# Fitting a nanobody to a Rhodobacterales arginine transporter

A charged protein surface is comfortable in water, so a binder must replace the hydrogen bonds it displaces while fitting whatever nonpolar surface is available. The target here, an arginine transporter from Rhodobacterales (possibly one domain of it), poses this problem at a largely helical site that mixes acidic, basic and hydrophobic side chains.

Target sequence: MTRAASGPISRACLSSDRKSRNSQLCGCIQAAADRTLSKSDQNLAASFYGNPQKAQDVRQSNRTGDEIFWQKYKNYSETAEAICQIR

Starting nanobody: QVQLVESGGGLVQAGGSLRLSCAASRRISILYAMAWFRQAPGKEREFVAKISTSLNITTYGDSVKGRFTISRDKGKNTVYLQMDSLKPEDTAVYYCAAIRNSIVGNPSDEYYYWGQGTQVTVSS

The predicted pose of the binder on its target:
Amino acid sequence: MTRAASGPISRACLSSDRKSRNSQLCGCIQAAADRTLSKSDQNLAASFYGNPQKAQDVRQSNRTGDEIFWQKYKNYSETAEAICQIR
Amino acid sequence: QVQLVESGGGLVQAGGSLRLSCAASRRISILYAMAWFRQAPGKEREFVAKISTSLNITTYGDSVKGRFTISRDKGKNTVYLQMDSLKPEDTAVYYCAAIRNSIVGNPSDEYYYWGQGTQVTVSS
């Protein structure tokens, strides 16, 4: 059995209310995450699918760890948009 | 919570140039991307250009590719649109937009903050 990229982000993506979700798109997003995020950062990013307010709290946080994570999350998201052609 | 003020619009002859500026009330590094849109009377709002805040990835609408350049100042809250080789068809109100979150997760129109617009008029 051959798998595209699988992991916490693809599982959260497939379980979410995201419009246009499917295994090809969610797998592509996970592949982008594998290139740009540590496993612990992937777990945090995955949690945003079920709790979008958490993403906004991290973006607005003054905590150094959250600020660092937000920059990585932007890099990951921009990479995913480009590679997976998300619109 | 982010306020945007456009400037630099005006009247210019065809073939001329203008540089638009958009000042943001917050550091743009906390945003995901900045963009320009335009709207001519009786037409729908049209995407012009976008620049992302981490990798500085730029994207352009087909009607402006090769003529317009979006850029941002490092360390400032300002995004620019350099408009060259202007045509009468470019006449519109130009709006700056700030995009506060990625669409990779849950896309939402609520991620967008809009400026009030600046008029650009290109005469023949």

All structures and binding outcomes here are predictions from modeled interfaces, not measurements. Numbering runs sequentially along each chain and follows no antibody scheme. Each candidate is built from, and compared with, the best design so far.

## L31→D, S54→H, G105→Y

The L31→D, S54→H, G105→Y variant is predicted to bind far more weakly than the starting design. The original residues hydrogen-bond through their backbones to target K74, E78 and R18, respectively, while the candidate has no reliable placement. Backbone bonds still depend on loop shape, which tyrosine in place of glycine may disturb.

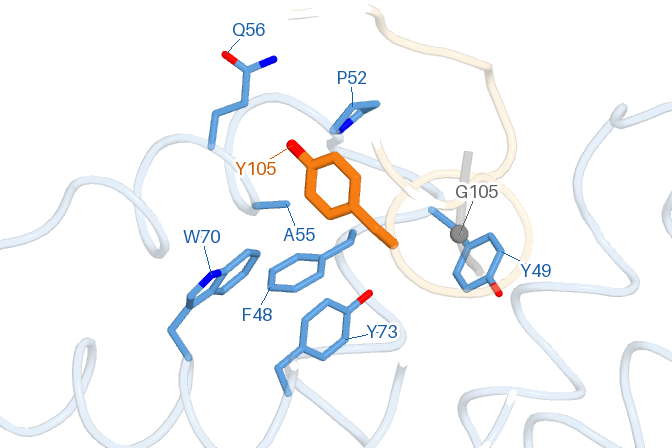
G105→Y near target F48, Y49 and W70, with the old residue gray, the new one orange and target residues blue. Here and below, any dashes link polar atoms that lie close in one sampled model; the text goes by what most predictions agree on, which may be fewer bonds.

## S52→D, S54→A, L55→I

The short version for S52→D, S54→A and L55→I: much worse predicted binding. All three original residues, in the binder's CDR2 loop, hydrogen-bond to target E78. No dependable complex emerges afterward, plausibly because aspartate brings a negative charge up to that glutamate.

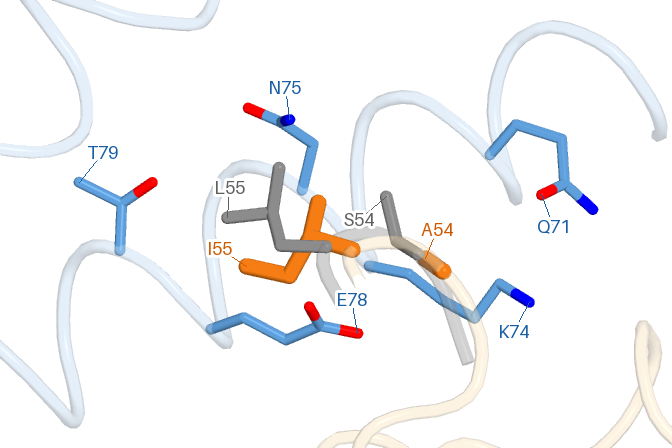
S54→A and L55→I, overlaid on the earlier pose near target K74, N75 and E78.

## I30→Q, K50→P, L55→H

With I30→Q, K50→P and L55→H, the binder is expected to bind far less avidly. Its position becomes uncertain, leaving in doubt the backbone bonds from I30 to target R59 and from L55 to target E78. Proline cannot reproduce the salt bridge from K50 to target E81 and may also distort the strand.

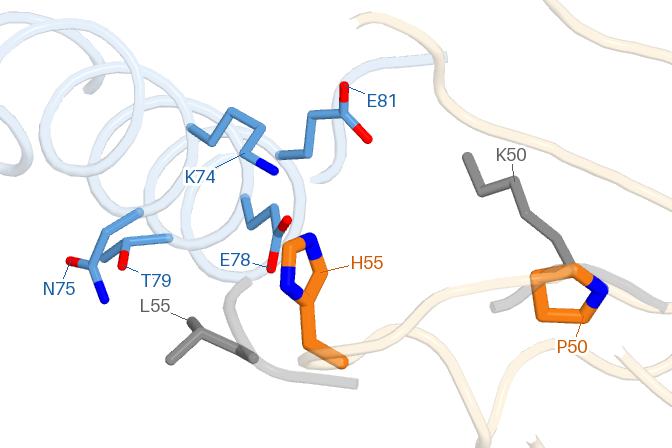
L55→H and K50→P, overlaid on the earlier pose near target E78 and E81.

## S54→G, R100→G, N106→D

After S54→G, R100→G and N106→D, predicted engagement with the target fades. G54 keeps the backbone bond to target E78 but no longer rests against target K74. G100 gives up arginine's packing and backbone bond with target R59, and D106 loses the bond to target Y49. Binder T53 also releases target E78. These losses seem to outweigh any relief from separating two arginines.

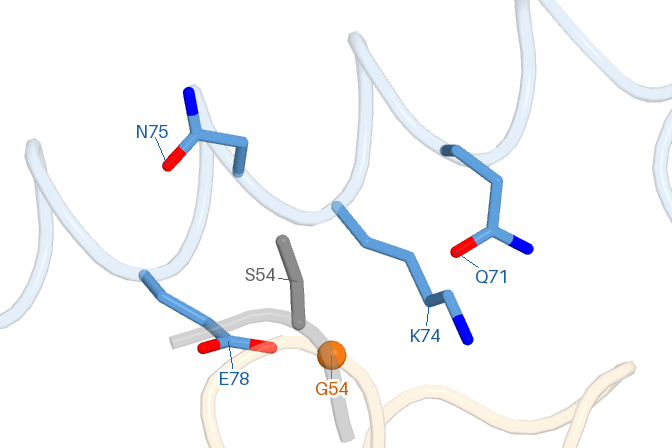
S54→G beside target K74, N75 and E78.

## T53→Q, L55→H, P107→L

Introducing T53→Q, L55→H and P107→L sharply lowers predicted affinity. Beforehand, T53 bonds to target K74 and E78, L55 lies against that same glutamate, and P107 leans on target R18. The candidate finds no settled position, so crowding in CDR2 is only a guess.

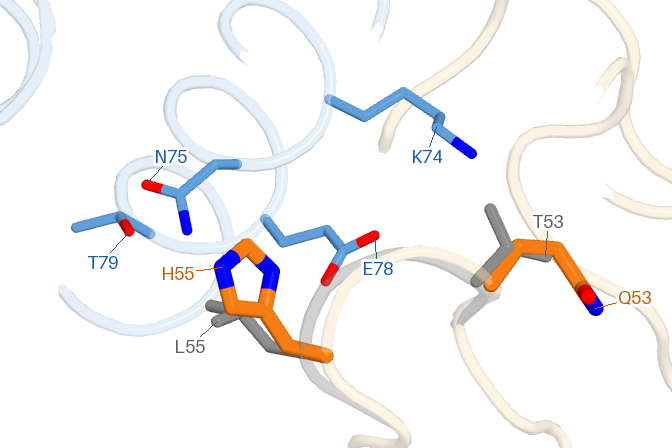
L55→H and T53→Q, overlaid on the earlier pose near target K74 and E78.

## S52→R, P107→W

S52→R with P107→W appears to impair modeled binding severely. The old contacts, S52 with target E78 and P107 with target R18, have no trustworthy counterpart in the candidate. Arginine complements glutamate in charge, but either new side chain may be too large for its site.

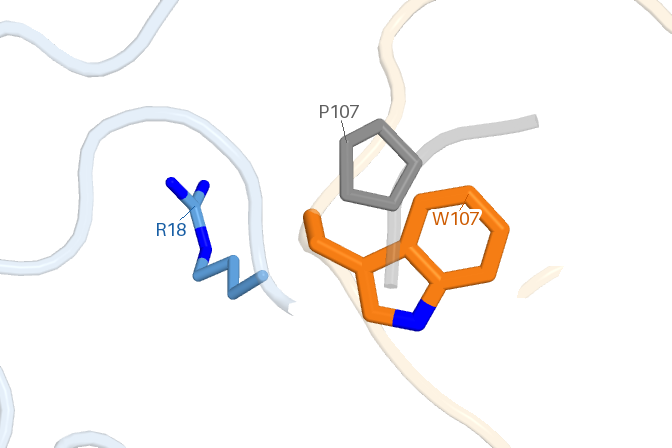
P107→W, overlaid on the earlier pose beside target R18.

## S52→T, G105→P

The S52→T, G105→P variant is predicted to bind more weakly than the best design so far. S52 bonds to target E78 and the G105 backbone to target R18, whereas the candidate's placement is unresolved. Threonine keeps a hydroxyl but adds a branch, and proline restricts the backbone and removes its amide hydrogen. Either could be responsible.

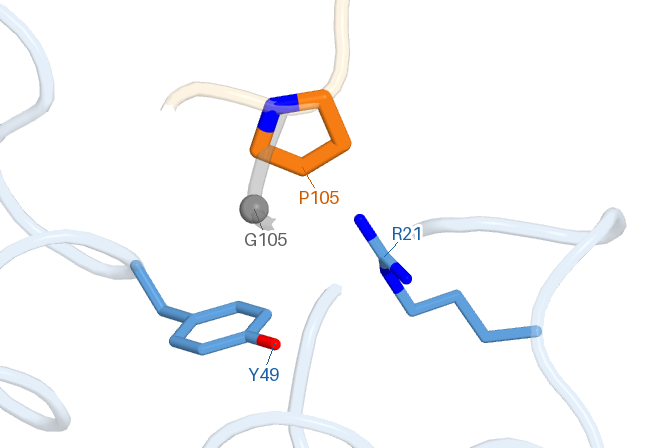
G105→P near target R21 and Y49.

## K50→E, I57→T, N106→F

For K50→E, I57→T and N106→F, the prediction is worse binding. The nanobody docks differently: position 50 trades its salt bridge with target E81 for one with target R59, plus a bond to Q60. T57 bonds to target Q56, and F106 exchanges a bond to target Y49 for packing around F48, Y49 and Y73. Charge reversal may drive the move, and the new contacts apparently fail to compensate.

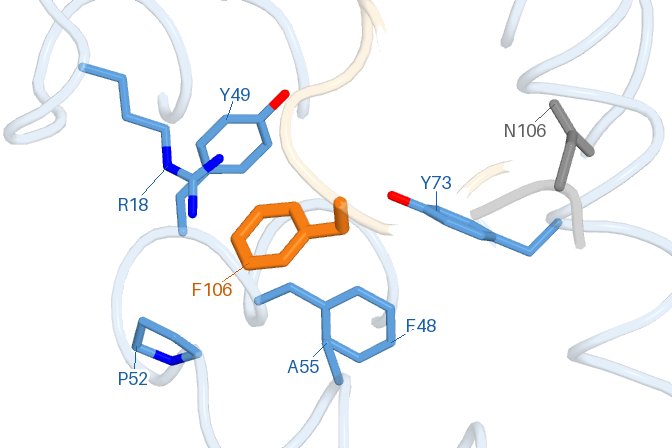
N106→F near target F48, Y49 and Y73, with the old binder overlaid on the new pose.

## S52→K, V104→H, P107→E

With S52→K, V104→H and P107→E, the binder is predicted to hold the target far less avidly. V104 originally nestles among target I29, Y76, S77 and A80, a mostly nonpolar patch that probably suits the larger, more polar histidine poorly. The other swaps alter residues touching target E78 and R18, and no credible arrangement remains to separate the effects.

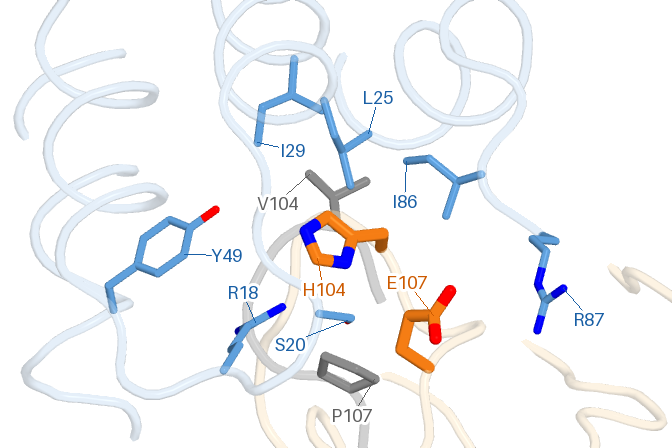
V104→H and P107→E near target R18, I29 and Y49.

## I30→L, S52→P

Predicted engagement falls steeply with I30→L and S52→P. I30 reaches target R59 through its backbone, which leucine could in principle do too, but proline lacks the hydroxyl that S52 offers target E78. That makes proline the likelier cause, although the complex is too uncertain to confirm it.

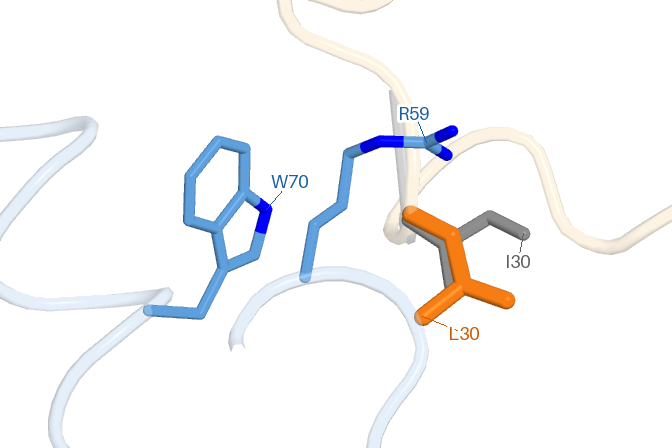
I30→L, overlaid on the earlier pose near target R59 and W70.

## Y32→H, T53→S, N106→F

Introducing Y32→H, T53→S and N106→F lowers computed affinity. H32 retains target S77 and E81 but lacks tyrosine's reach to K74 and E78. S53 keeps its bond to target K74 while losing the one to E78, and binder L31 and L55 shed contacts too. F106 trades a hydrogen bond for packing against target R18 and Y49, which seemingly cannot offset the thinner coverage of the helix.

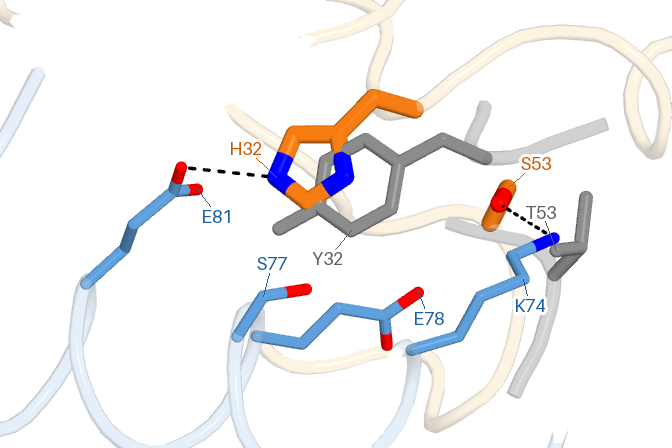
Y32→H and T53→S beside target K74, S77, E78 and E81.

## G105→D, N106→R

G105→D with N106→R appears to impair predicted binding greatly. In the starting CDR3 loop, these positions bond to target R18 and the Y49 backbone. The candidate has no well-defined docking, perhaps because the turn needs glycine's flexibility. The starting nanobody remains the best design so far.

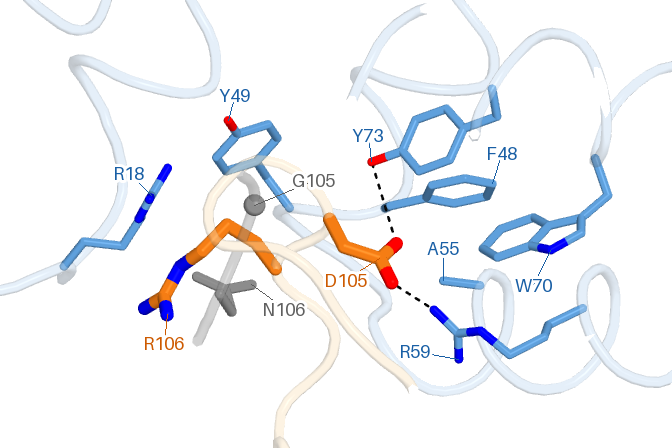
G105→D and N106→R near target R18, Y49 and R59.

## I30→F, S52→G, I57→R

The I30→F, S52→G, I57→R variant is expected to bind far more strongly, and all three swaps carry forward. Where I57 only grazes target E78, R57 bonds to it through the backbone and lies against target A82. Binder N101 gains a bond to target A55, and binder Y111 meets target Q56.

F30 and G52 lose their predecessors' hydrogen bonds to target R59 and E78. Glycine may give CDR2 room to settle around the glutamate, but no swap can take the credit alone.

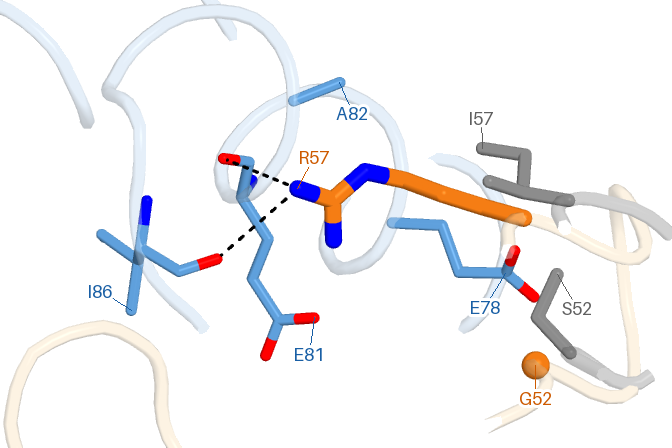
I57→R and S52→G beside target E78, E81 and A82.

## G52→K, S108→W

The short version for G52→K and S108→W: much worse predicted binding than the new best design so far. G52 only brushes target E78 and S108 has no lasting contact, yet enlarging both leaves the binder without a reliable position. A residue that touches little may still have little room to grow.

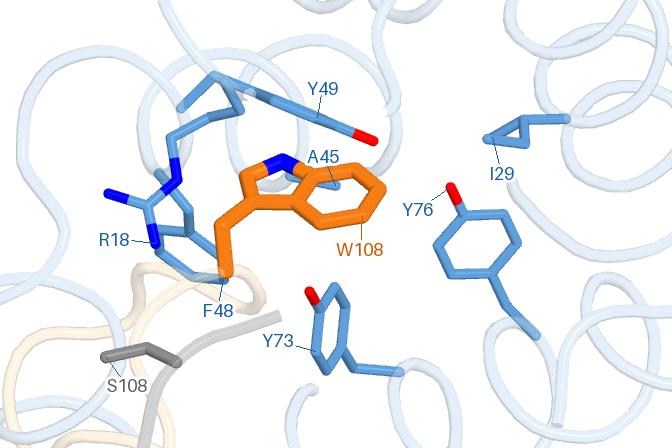
S108→W, overlaid on the earlier pose near target F48, Y49 and Y76.

## R57→L, I103→M

With R57→L and I103→M, the binder is expected to bind less avidly. L57 sits against target E81 and A82 but lacks the backbone bond to E78. I103, which in the best design so far lies on target F48, Y49 and P52, becomes a methionine that merely skims target R18 and R87. Binder Y32 and F47 lose packing as well, suggesting a general loosening.

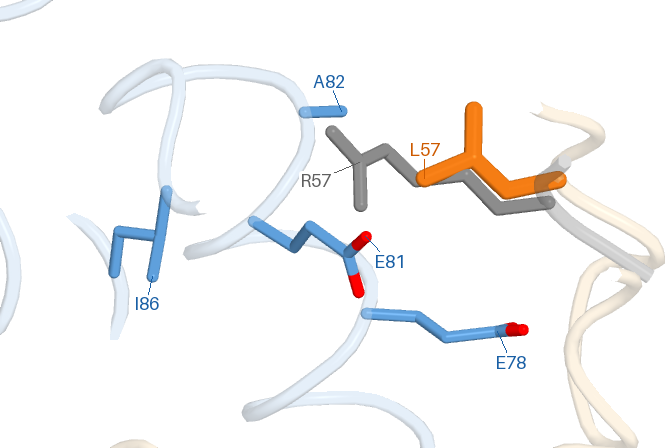
R57→L beside target E78, E81 and A82.

## L31→W, Y32→R, K50→W

Modeled engagement weakens with L31→W, Y32→R and K50→W. W31 gains packing on target R59. R32 takes over the salt bridge to target E81 but loses tyrosine's contact with E78, while W50 simply rests on target R87. New polar links appear, including binder E110 to target R87, but binder N101 releases target A55 and V104 leaves target A80. The added charge pairing apparently does not repay the altered fit.

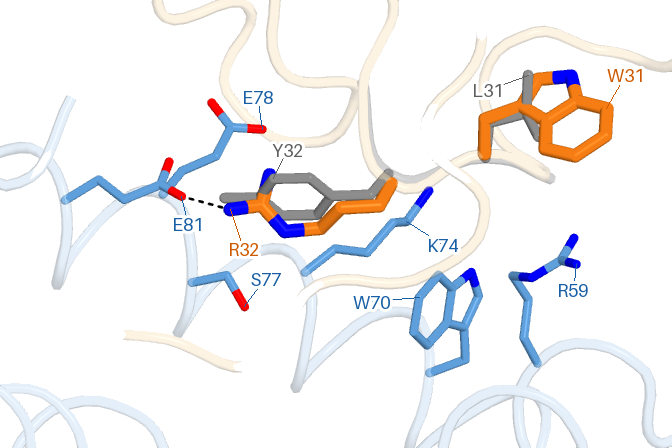
Y32→R and L31→W near target R59, W70, S77 and E81.

## S54→R, R57→K

Introducing S54→R and R57→K lowers predicted affinity drastically. Both original residues offer backbone bonds to target E78. The candidate sits differently, with neither new side chain in sustained contact. Arginine at position 54 may be too bulky, or be repelled by neighboring target K74.

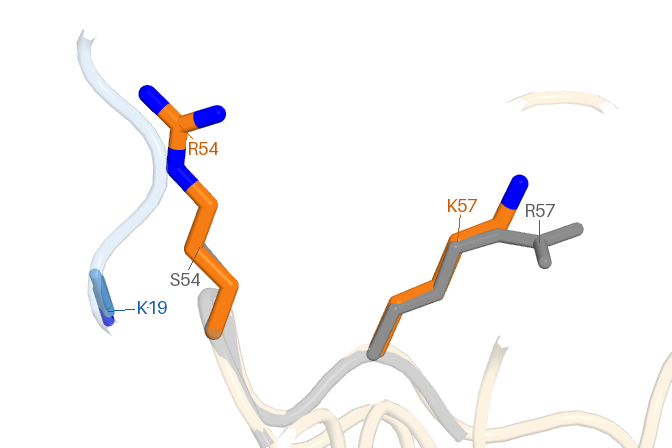
S54→R and R57→K with target K19, the old binder overlaid on the new pose.

## T53→V, R57→M

T53→V with R57→M appears to improve predicted binding, and both swaps are kept. M57 preserves the backbone bond to target E78 and extends its packing from A82 to E78 and T79, as might suit a flexible, nonpolar chain. V53 gives up threonine's hydrogen bonds, and other contacts with target K74 recede. In exchange, binder K50, S54 and N56 gain bonds to target I86, N75 and E78, respectively. The benefit may come from this wider adjustment.

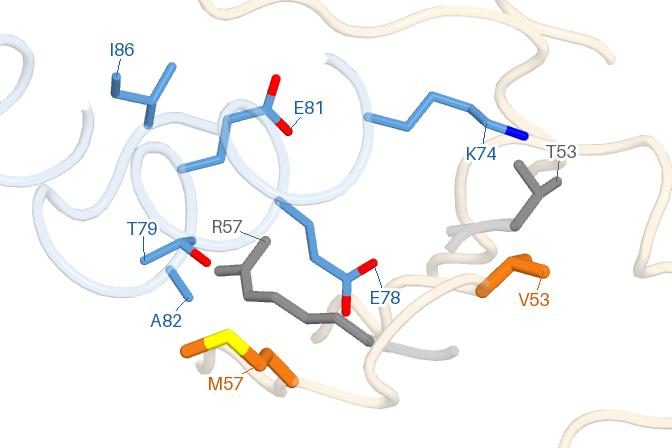
R57→M and T53→V near target K74, E78, T79 and A82.

## G52→R, R100→F, N106→G

The G52→R, R100→F, N106→G variant is predicted to bind far more weakly, and it is set aside. Phenylalanine removes a positive charge near target R59, but glycine deletes the side chain that bonds to target F48 and touches target P52. Arginine again adds bulk beside target E78. With no convincing complex, the cause stays open.

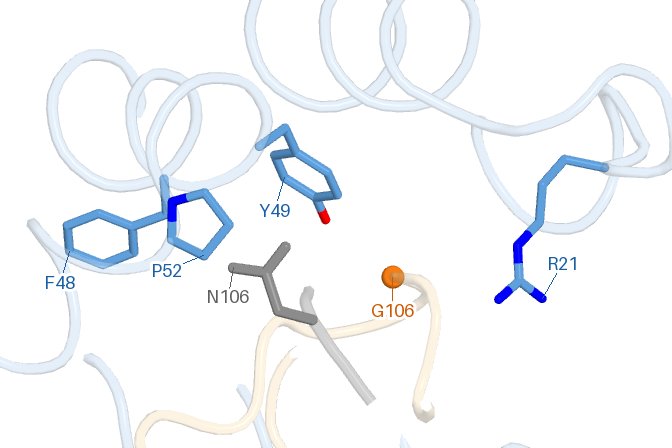
N106→G near target F48, Y49 and P52.

## The resulting design

The overall best is the T53→V, R57→M candidate. It differs from the start by I30→F, S52→G, T53→V and I57→M, and it is predicted to bind far better, with a confidently modeled interface.

Final sequence: QVQLVESGGGLVQAGGSLRLSCAASRRISFLYAMAWFRQAPGKEREFVAKIGVSLNMTTYGDSVKGRFTISRDKGKNTVYLQMDSLKPEDTAVYYCAAIRNSIVGNPSDEYYYWGQGTQVTVSS

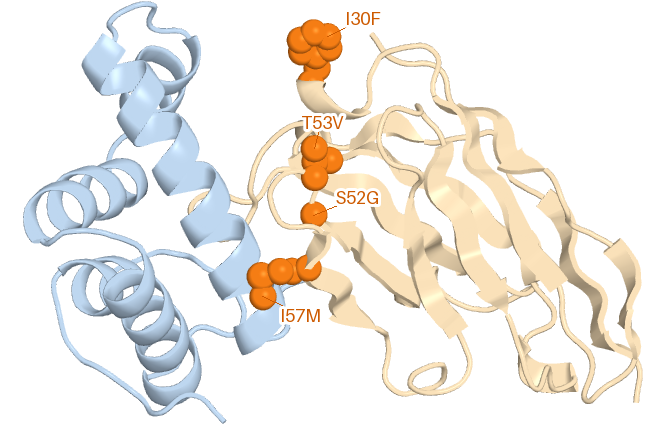
The final complex, with the target pale blue, the binder pale orange and side chains that differ from the start as orange spheres.

## What this target wants from a binder

The predictions favor meeting target E78 with backbone hydrogen bonds from binder positions 54 to 57. This arrangement goes with glycine at 52, valine at 53, a small serine at 54 that bonds to target N75, and leucine at 55 and methionine at 57 lying along the helix. Nearby, the models favor tyrosine at 32, spanning target S77, E78 and E81, and lysine at 50, pairing with that last glutamate. Framework residues F47 and Y60 meet target R87.

In CDR3, the favored side chains are aliphatic at the center: I103 against target E81, I86 and R87, and V104 against target I29 and Y76. Around them, small polar S102 and N106 bond to target S77 and F48, G105 is retained, and P107 rests on target R18.

The predictions disfavor candidates with anything larger than serine at binder position 52, bulky residues at 54, or replacements for Y32, K50 or G105. Because every candidate combines swaps, these preferences are inferences. Together they suggest that loop shape and close packing matter more here than adding charges opposite the target's own.